# Mutating a minibinder against an acyltransferase

The starting design is a helical minibinder of 71 residues, modelled against a mostly helical patch of an acyltransferase from Enterobacteriaceae. Every structure here is computed, and every effect comes from comparing predicted interfaces rather than from measurement.

Target sequence, possibly one domain of the protein: MKTVFAVGSHNEIYELIRSELVTEGRQLLWRSRGLRLLHIVIGILVHRRDNYSVNLDYNMIKQTLKLNNIKQLITMEIPQTYKYDLEQYVKSLPVGNEDLVHTNVIGPFLKCYKFL

Starting binder: MLSAEEFGEGLKNGNTDVLKAYLDLPEEEALAEIRKMVRVYVKGSKEFAFLDVDDIMEEVAEELRRIRREQ

Structure prediction before any mutation:
């Protein structure tokens, strides 16, 4: 059985995940921050799936969203626009509090068990 | 009438009252005013400066429509 993660486009995977996140729209800027990062990470993983035959599933997305893995991606062979976008995200994190803030940003994706 | 800072802090912190102030305007007019405030707030914020204002406004529009339906 093929899943949307196995064959879907960047946008199809992003919109599937976005649609399944029950949002309380009250924290719109934090939601937007997380969704922007998610969109970038999915783009990178689809690129790797399609060009390097790397498996893509939701657990891979969750692992890639971890801060140390985000920082690792910046050093890798990925398209420069994704590299720049990830650098801007990391730059947005407060010095001395990166892990706490980042955990809050990705929390909804870590708590989503719908796709496992 | 909210400043860009007051409005942006509301969106950051989940204060839906900042959106409720625009329920009496037509959607297009409400979103135009909100976009001005969002642009100012985001540009002045290290936390959010990398965000695309258009993406934020998509989320704002969805929430404003949800609030209107719940009246």
């Amino acid at each position: 059985m093929k899943t949307v993660f196995a064959v879907g486009s960047h946008n199809e995977i992003y919109e599937l995940i976005r649609s399944e996140l029950v949002t309380e729209g009250r924290q719109l800027l934090w939601r937007s921050r997380g969704l922007r990062l998610l969109h970038i990470v999915i783009g990178i993983l689809v690129h790797r799936r399609d060009n390097y035959s790397v498996n893509l599933d939701y657990n891979m997305i969750k692992q890639t969203l971890k801060l140390n893995n985000i920082k690792q991606l910046i050093t890798m062979e990925i398209p420069q626009t994704y590299k720049y976008d990830l650098e801007q995200y990391v730059k947005s994190l407060p010095v001395g509090n990166e892990d706490l803030v980042h955990t809050n940003v990705i929390g909804p994706f870590l708590k989503c068990y719908k796709f496992l | 009438m909210l400043s860009a800072e007051e409005f942006g802090e509301g969106l950051k912190n989940g204060n839906t009252d900042v959106l409720k102030a625009y329920l009496d305007l037509p959607e297009e007019e409400a979103l135009a005013e909100i976009r001005k405030m969002v642009r100012v707030y985001v540009k002045g914020s290290k936390e959010f400066a990398f965000l695309d204002v258009d993406d934020i406004m998509e989320e704002v529009a969805e929430e404003l429509r949800r609030i209107r339906r719940e009246q």

The binder gathers Leu11, Lys12, Tyr41, Phe48 and Ile56 around the target's Leu29. A loop carrying Phe50 and Leu51 lies across the target's Arg33 and Arg36. From the binder's fourth helix, Glu59 forms salt bridges with the target's Arg18 and Arg31, while Glu62 also pairs with Arg18.

Each candidate is made from, and compared with, the parent sequence, meaning the best design so far. All mutations are in the binder.

## G8A/E59R

What is the predicted consequence of G8A/E59R for binding? Decline.

In the binder's first helix, Gly8 only grazes the target's Leu29. E59R puts a positive charge where glutamate paired with the target's Arg18 and Arg31. Repulsion is plausible, but the candidate has no reliable placement, and the two mutations cannot be separated.

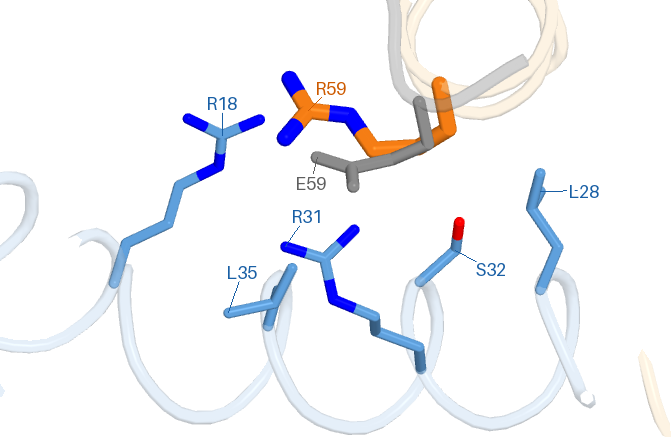
E59R with the target's Arg18 and Arg31, showing the old side chain in gray, the new one in orange and target residues in blue. Here and below, any dashes link polar atoms that lie close in one sampled model; the discussion ignores those that don't recur across predictions.

## N13T

Is N13T predicted to strengthen or weaken binding? To strengthen it, so Thr13 joins the parent sequence.

At this first-helix position, asparagine and threonine alike only brush the target's Gln27. Elsewhere, the binder's Phe50 gains contact with the target's Gln88, but the local contacts do not explain the improvement.

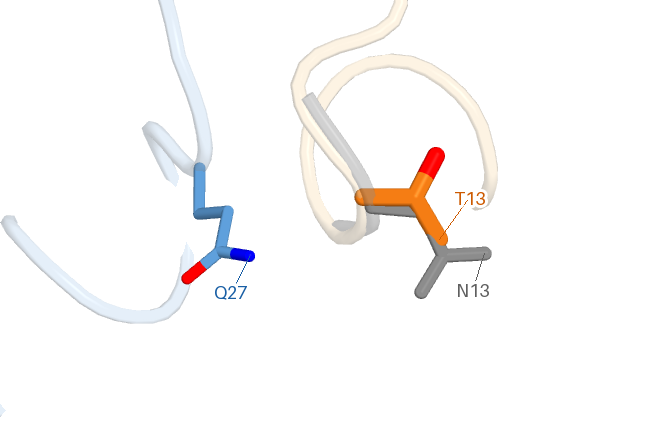
N13T beside the target's Gln27.

## E59R/E62P

How does E59R/E62P alter recognition of the target? Predicted recognition worsens sharply.

Both glutamates that pair with the target's Arg18 are removed, and no dependable binding arrangement emerges. Charge reversal may repel the target, while proline, which lacks a backbone amide hydrogen, may disrupt the binder's fourth helix.

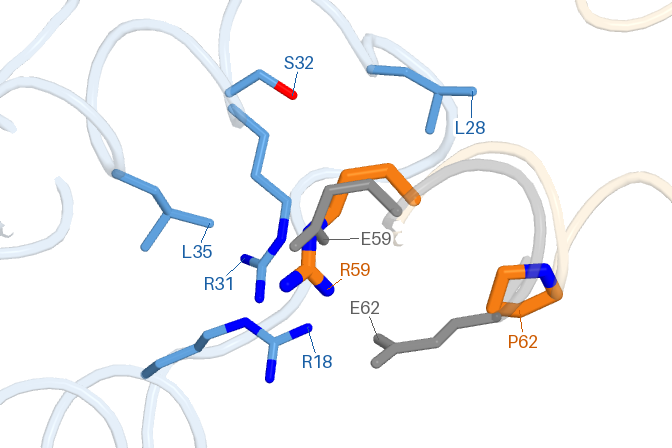
E59R/E62P with the target's Arg18, Arg31 and Leu35.

## F50V/E62L

Does binding get better or worse with F50V/E62L? Much worse, according to the prediction.

In the parent sequence, loop residue Phe50 rests against the target's Arg36, Gln88 and Tyr89, and Glu62 pairs with the target's Arg18. Valine has less reach, and leucine cannot form a salt bridge. Either could explain why this candidate has no clear placement.

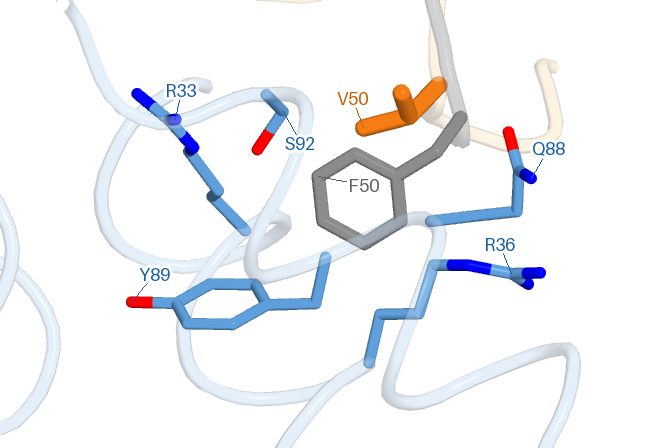
F50V with the target's Arg36, Gln88 and Tyr89.

## G8P

What, in brief, does G8P do to predicted binding? It brings a steep decline.

The binder's Gly8 hardly meets the target's Leu29, so there is little direct contact to lose, yet the modelled complex becomes uncertain. Proline probably distorts the first helix, which holds the binder's Leu11 against the target.

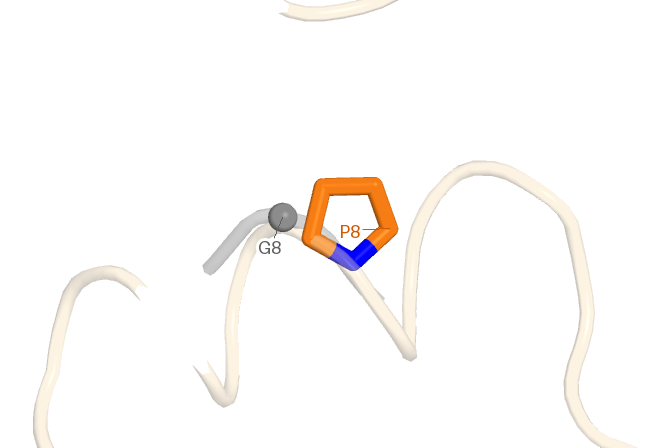
G8P, with no target residue close enough to be drawn.

## L11Y/G14Y

Should we expect L11Y/G14Y to strengthen or weaken binding? It is predicted to weaken it greatly.

The binder's Leu11 nestles against the target's Leu28 and Leu29 and shares backbone hydrogen bonds with both. Its Gly14, in a loop, skims the target's Arg26 and Gln27. Two bulky rings may crowd this close approach, though there is no trustworthy structure to check.

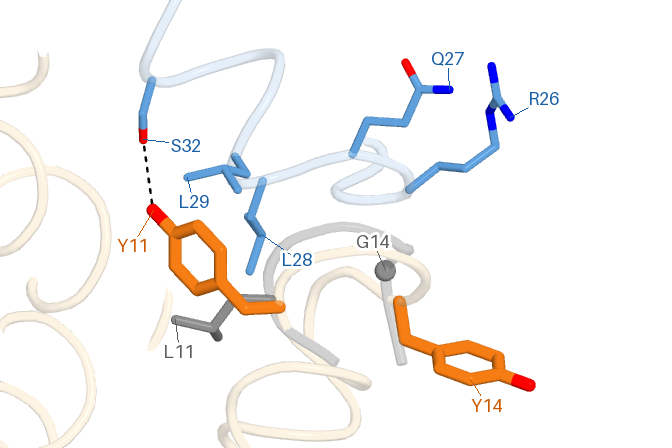
L11Y/G14Y with the target's Arg26, Gln27, Leu28 and Leu29.

## G14E/K46S

What happens to recognition with G14E/K46S? It is predicted to become far poorer.

Both binder loop positions make only glancing contacts: Gly14 with the target's Arg26 and Gln27, and Lys46 with the target's Lys91 and Ser92. These do not explain why the candidate fails to settle. Losing glycine's backbone freedom is one possibility.

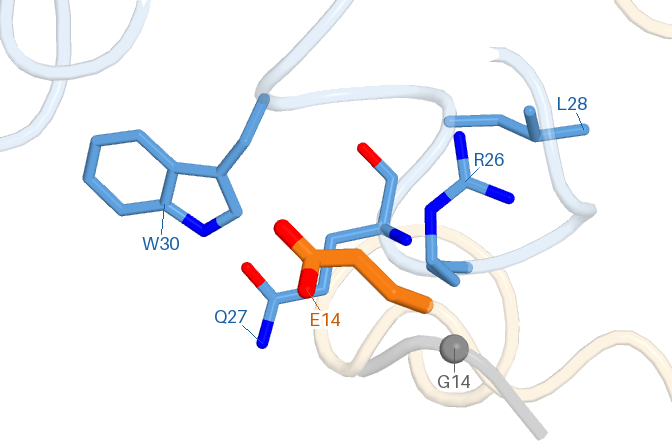
G14E, laid onto the parent's pose, near the target's Arg26 and Gln27.

## F50Y/I56V

Is binding likely to be better or worse with F50Y/I56V? Better, the prediction says, and both mutations enter the parent sequence alongside Thr13.

Tyr50 keeps an aromatic ring against the target's Arg36 and Tyr89, trading contact with Gln88 for Arg33 and Ser92. Its hydroxyl may suit these polar surroundings. In the binder's fourth helix, the smaller Val56 still meets the target's Leu29. Neither mutation can be credited alone.

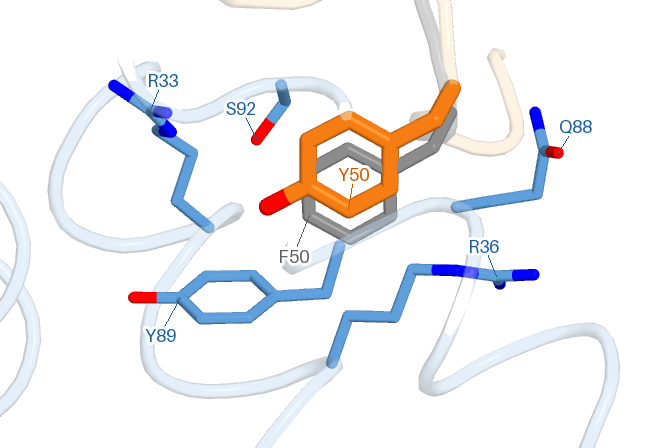
F50Y with the target's Arg33, Arg36, Tyr89 and Ser92.

## G14Y/Y50W

Which word sums up the predicted effect of G14Y/Y50W on binding? Decline.

Tyr14 lies along the target's Gly25, Arg26 and Gln27 and hydrogen bonds to Gln27, but loses the hydrogen bonds that glycine makes to Arg26 in this parent. Trp50 reaches further, to the target's Leu37, Ile40 and Asp85. Meanwhile, the binder's Asp55 loses a salt bridge with the target's Arg36. Larger side chains can find new contacts without improving a design.

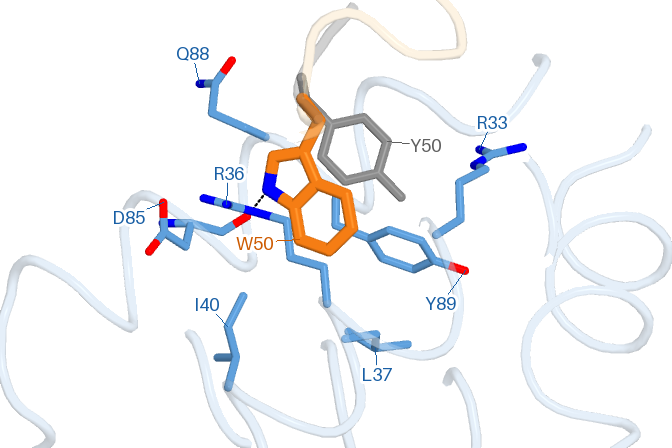
Y50W with the target's Arg36, Leu37, Ile40, Asp85 and Tyr89.

## G8V/E47D

Is G8V/E47D predicted to tighten or loosen binding? To loosen it considerably.

Val8 makes no lasting contact, where glycine grazed the target's Leu29. In the binder's loop, Glu47 forms a salt bridge with the target's Arg33, which the shorter aspartate scarcely reaches. Lost reach could be the cause, as could a branched side chain crowding the first helix.

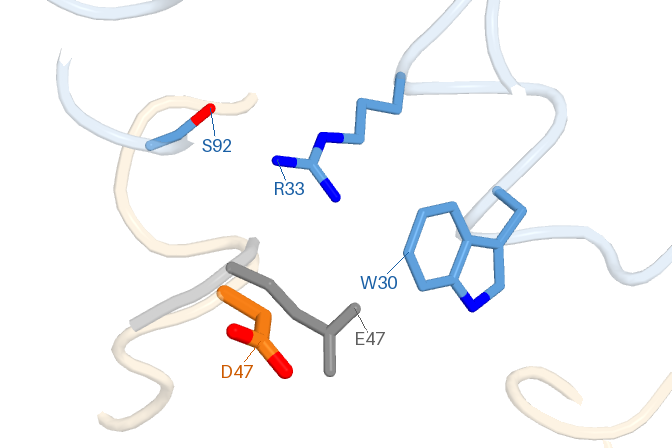
E47D with the target's Trp30, Arg33 and Ser92.

## T13N/L51H

How does T13N/L51H change the way the binder recognises its target? Modelled recognition deteriorates badly.

T13N undoes the earlier gain beside the target's Gln27. L51H puts a polar ring where leucine rested on the target's Ser32 and Arg36, and the candidate has no convincing placement. Since the starting design docks with Asn13, histidine is the likelier culprit, though it is not tested alone.

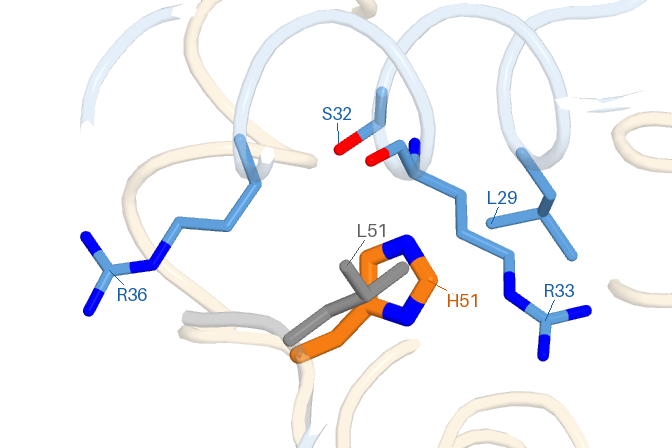
L51H with the target's Ser32, Arg33 and Arg36.

## L11T

Can we tell whether binding gets worse or better with L11T? Far worse, most likely, going by the prediction.

Thr11 keeps the backbone hydrogen bonds to the target's Leu28 and Leu29, but no longer packs against Leu29. Elsewhere, the binder's Phe48 gains contact with the target's Trp30, and its Asp55 loses the salt bridge to the target's Arg36. Backbone pairing seems insufficient without leucine's longer hydrophobic side chain.

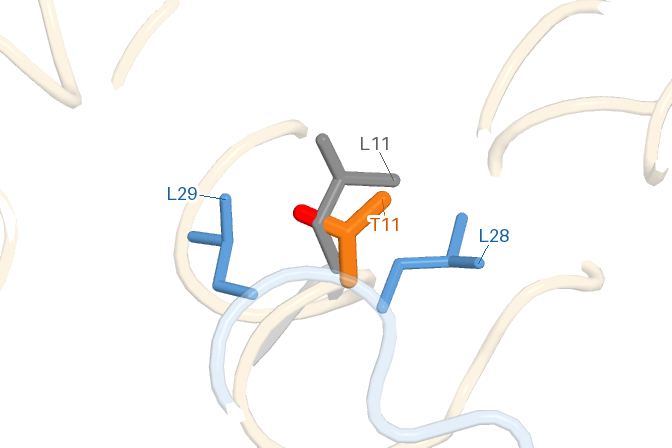
L11T with the target's Leu28 and Leu29.

## Y50E/E58K

What is the predicted result of Y50E/E58K for binding? Improvement. Both mutations pass into the parent sequence.

On the binder's fourth helix, Glu58 sits near a like charge, the target's Glu15. Lys58 turns that into a salt bridge and also leans on the target's Arg18, despite their shared positive charge. Glu50 gives up the aromatic packing and makes a backbone hydrogen bond to the target's Arg36, which loses its salt bridge with the binder's Asp55. Better charge matching may explain the gain, but neither mutation is isolated.

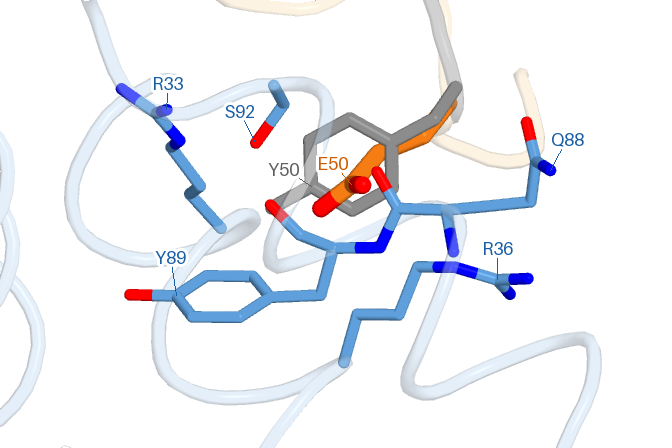
Y50E with the target's Arg33, Arg36 and Tyr89.

## K12L/L51S

Is K12L/L51S expected to strengthen or weaken binding? The prediction is a severe weakening.

The binder's Lys12, in the first helix, only brushes the target's Gln27, Leu29 and Trp30, whereas its Leu51 sits against the target's Ser32, Arg33 and Arg36. Serine would offer little nonpolar surface to the arginines' carbon chains. Once again a candidate lacking Leu51 cannot be placed reliably, and once again a second mutation clouds the cause.

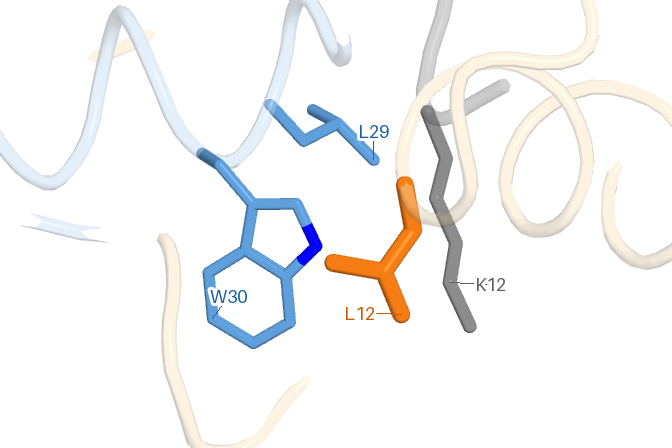
K12L with the target's Leu29 and Trp30.

## E59Q

How does E59Q affect recognition? It is predicted to suffer greatly.

Glutamine is about the size of glutamate but neutral. It hydrogen bonds to the target's Arg31 and Ser32, replacing the salt bridges with Arg18 and Arg31 and the contact with Leu35. The binder's Lys58 also stops leaning on the target's Arg18. This single mutation strongly suggests that negative charge matters at position 59.

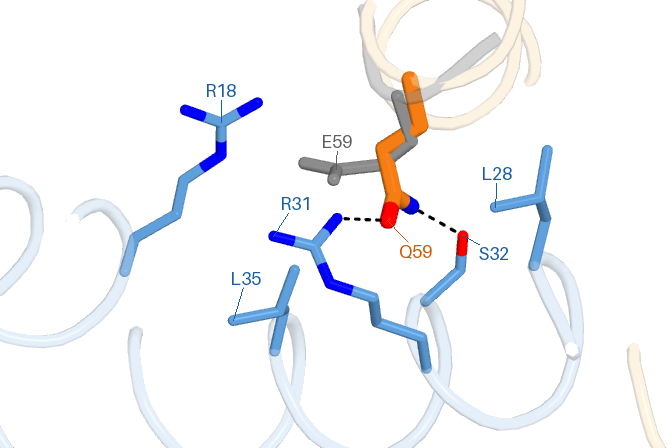
E59Q with the target's Arg18, Arg31, Ser32 and Leu35.

## E47V

Will binding be better or worse with E47V? Worse, by the prediction.

In this parent, Glu47 makes a backbone hydrogen bond to the target's Arg33. Valine exchanges it for packing against the target's Trp30 and Arg33. Together with the aspartate candidate, this hints that a long acidic side chain suits the position.

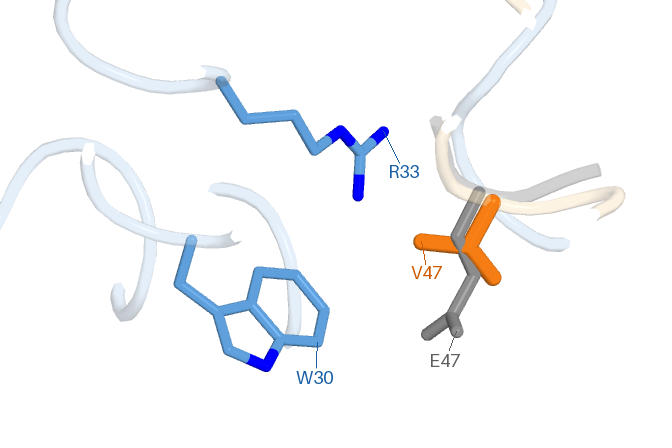
E47V with the target's Trp30 and Arg33.

## Y41L/K46E

Put briefly, what is predicted for binding with Y41L/K46E? A large decline.

Tyr41, on the binder's third helix, helps enclose the target's Leu29, and leucine may not fill the same space. K46E reverses a loop charge that lies only loosely against the target's Ser92. With no dependable structure, the blame cannot be divided.

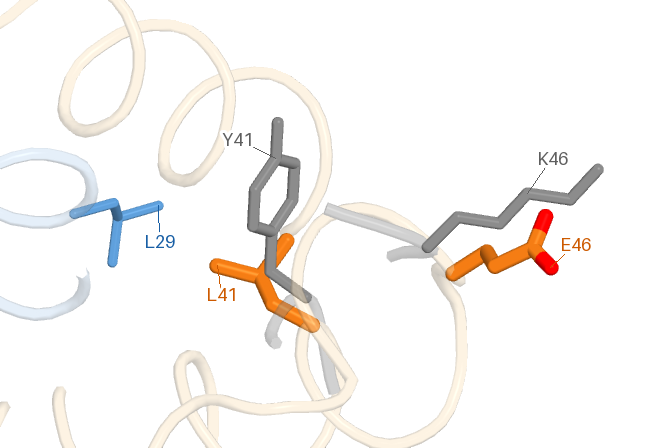
Y41L/K46E, laid onto the parent's pose, with the target's Leu29.

## G14S/E59H

Is G14S/E59H predicted to strengthen or weaken binding? To weaken it drastically, leaving the binder's placement uncertain.

Serine replaces the loop glycine beside the target's Arg26 and Gln27, while histidine removes the negative charge facing the target's Arg18 and Arg31. The result agrees with E59Q, although G14S may contribute.

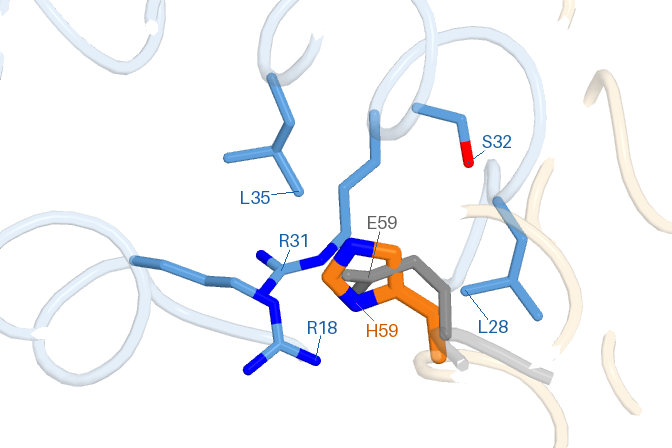
E59H, laid onto the parent's pose, with the target's Arg18, Arg31 and Leu35.

## The final design

The best design is the Y50E/E58K candidate, which carries N13T/F50E/I56V/E58K relative to the start. It is predicted to bind far better than the starting design, and its interface is modelled with confidence.

Final binder: MLSAEEFGEGLKTGNTDVLKAYLDLPEEEALAEIRKMVRVYVKGSKEFAELDVDDVMKEVAEELRRIRREQ

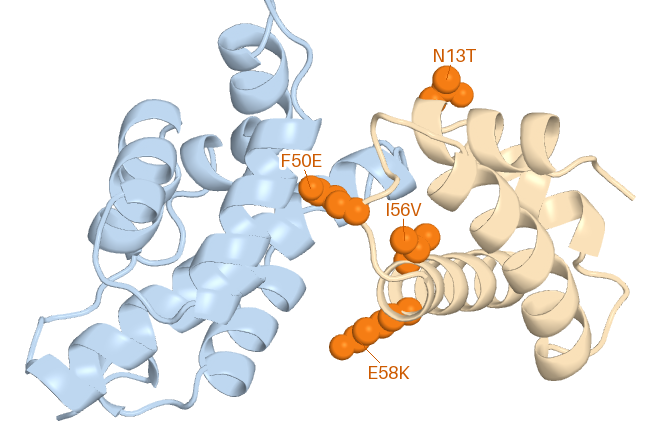
The whole final complex, with the target in pale blue, the binder in pale orange and side chains that differ from the start as orange spheres.

## What this target wants from a binder

The predictions favor a hydrophobic enclosure for the target's Leu29, built from the binder's Leu11, Tyr41 and Phe48. The evidence is clearest for Leu11, which combines packing with backbone hydrogen bonds. Leucine also seems preferred at binder position 51, against the target's Ser32, Arg33 and Arg36, although that rests on paired mutations.

Around this core, they favor matching charges. Above all, the binder's Glu59 should face the target's Arg18 and Arg31, with the binder's Glu62 alongside. Glutamate suits position 47 near the target's Arg33, and the best design sets Lys58 opposite the target's Glu15. Binder position 50 need not be aromatic, at least alongside Lys58, and threonine is favored over asparagine at 13.

The predictions argue against neutralising the binder's Glu59, making Leu11 small and polar, or putting proline at position 8 of its first helix. Every candidate replacing Gly8 or Gly14 also fares worse, usually alongside another mutation, so both glycines are safest left in place.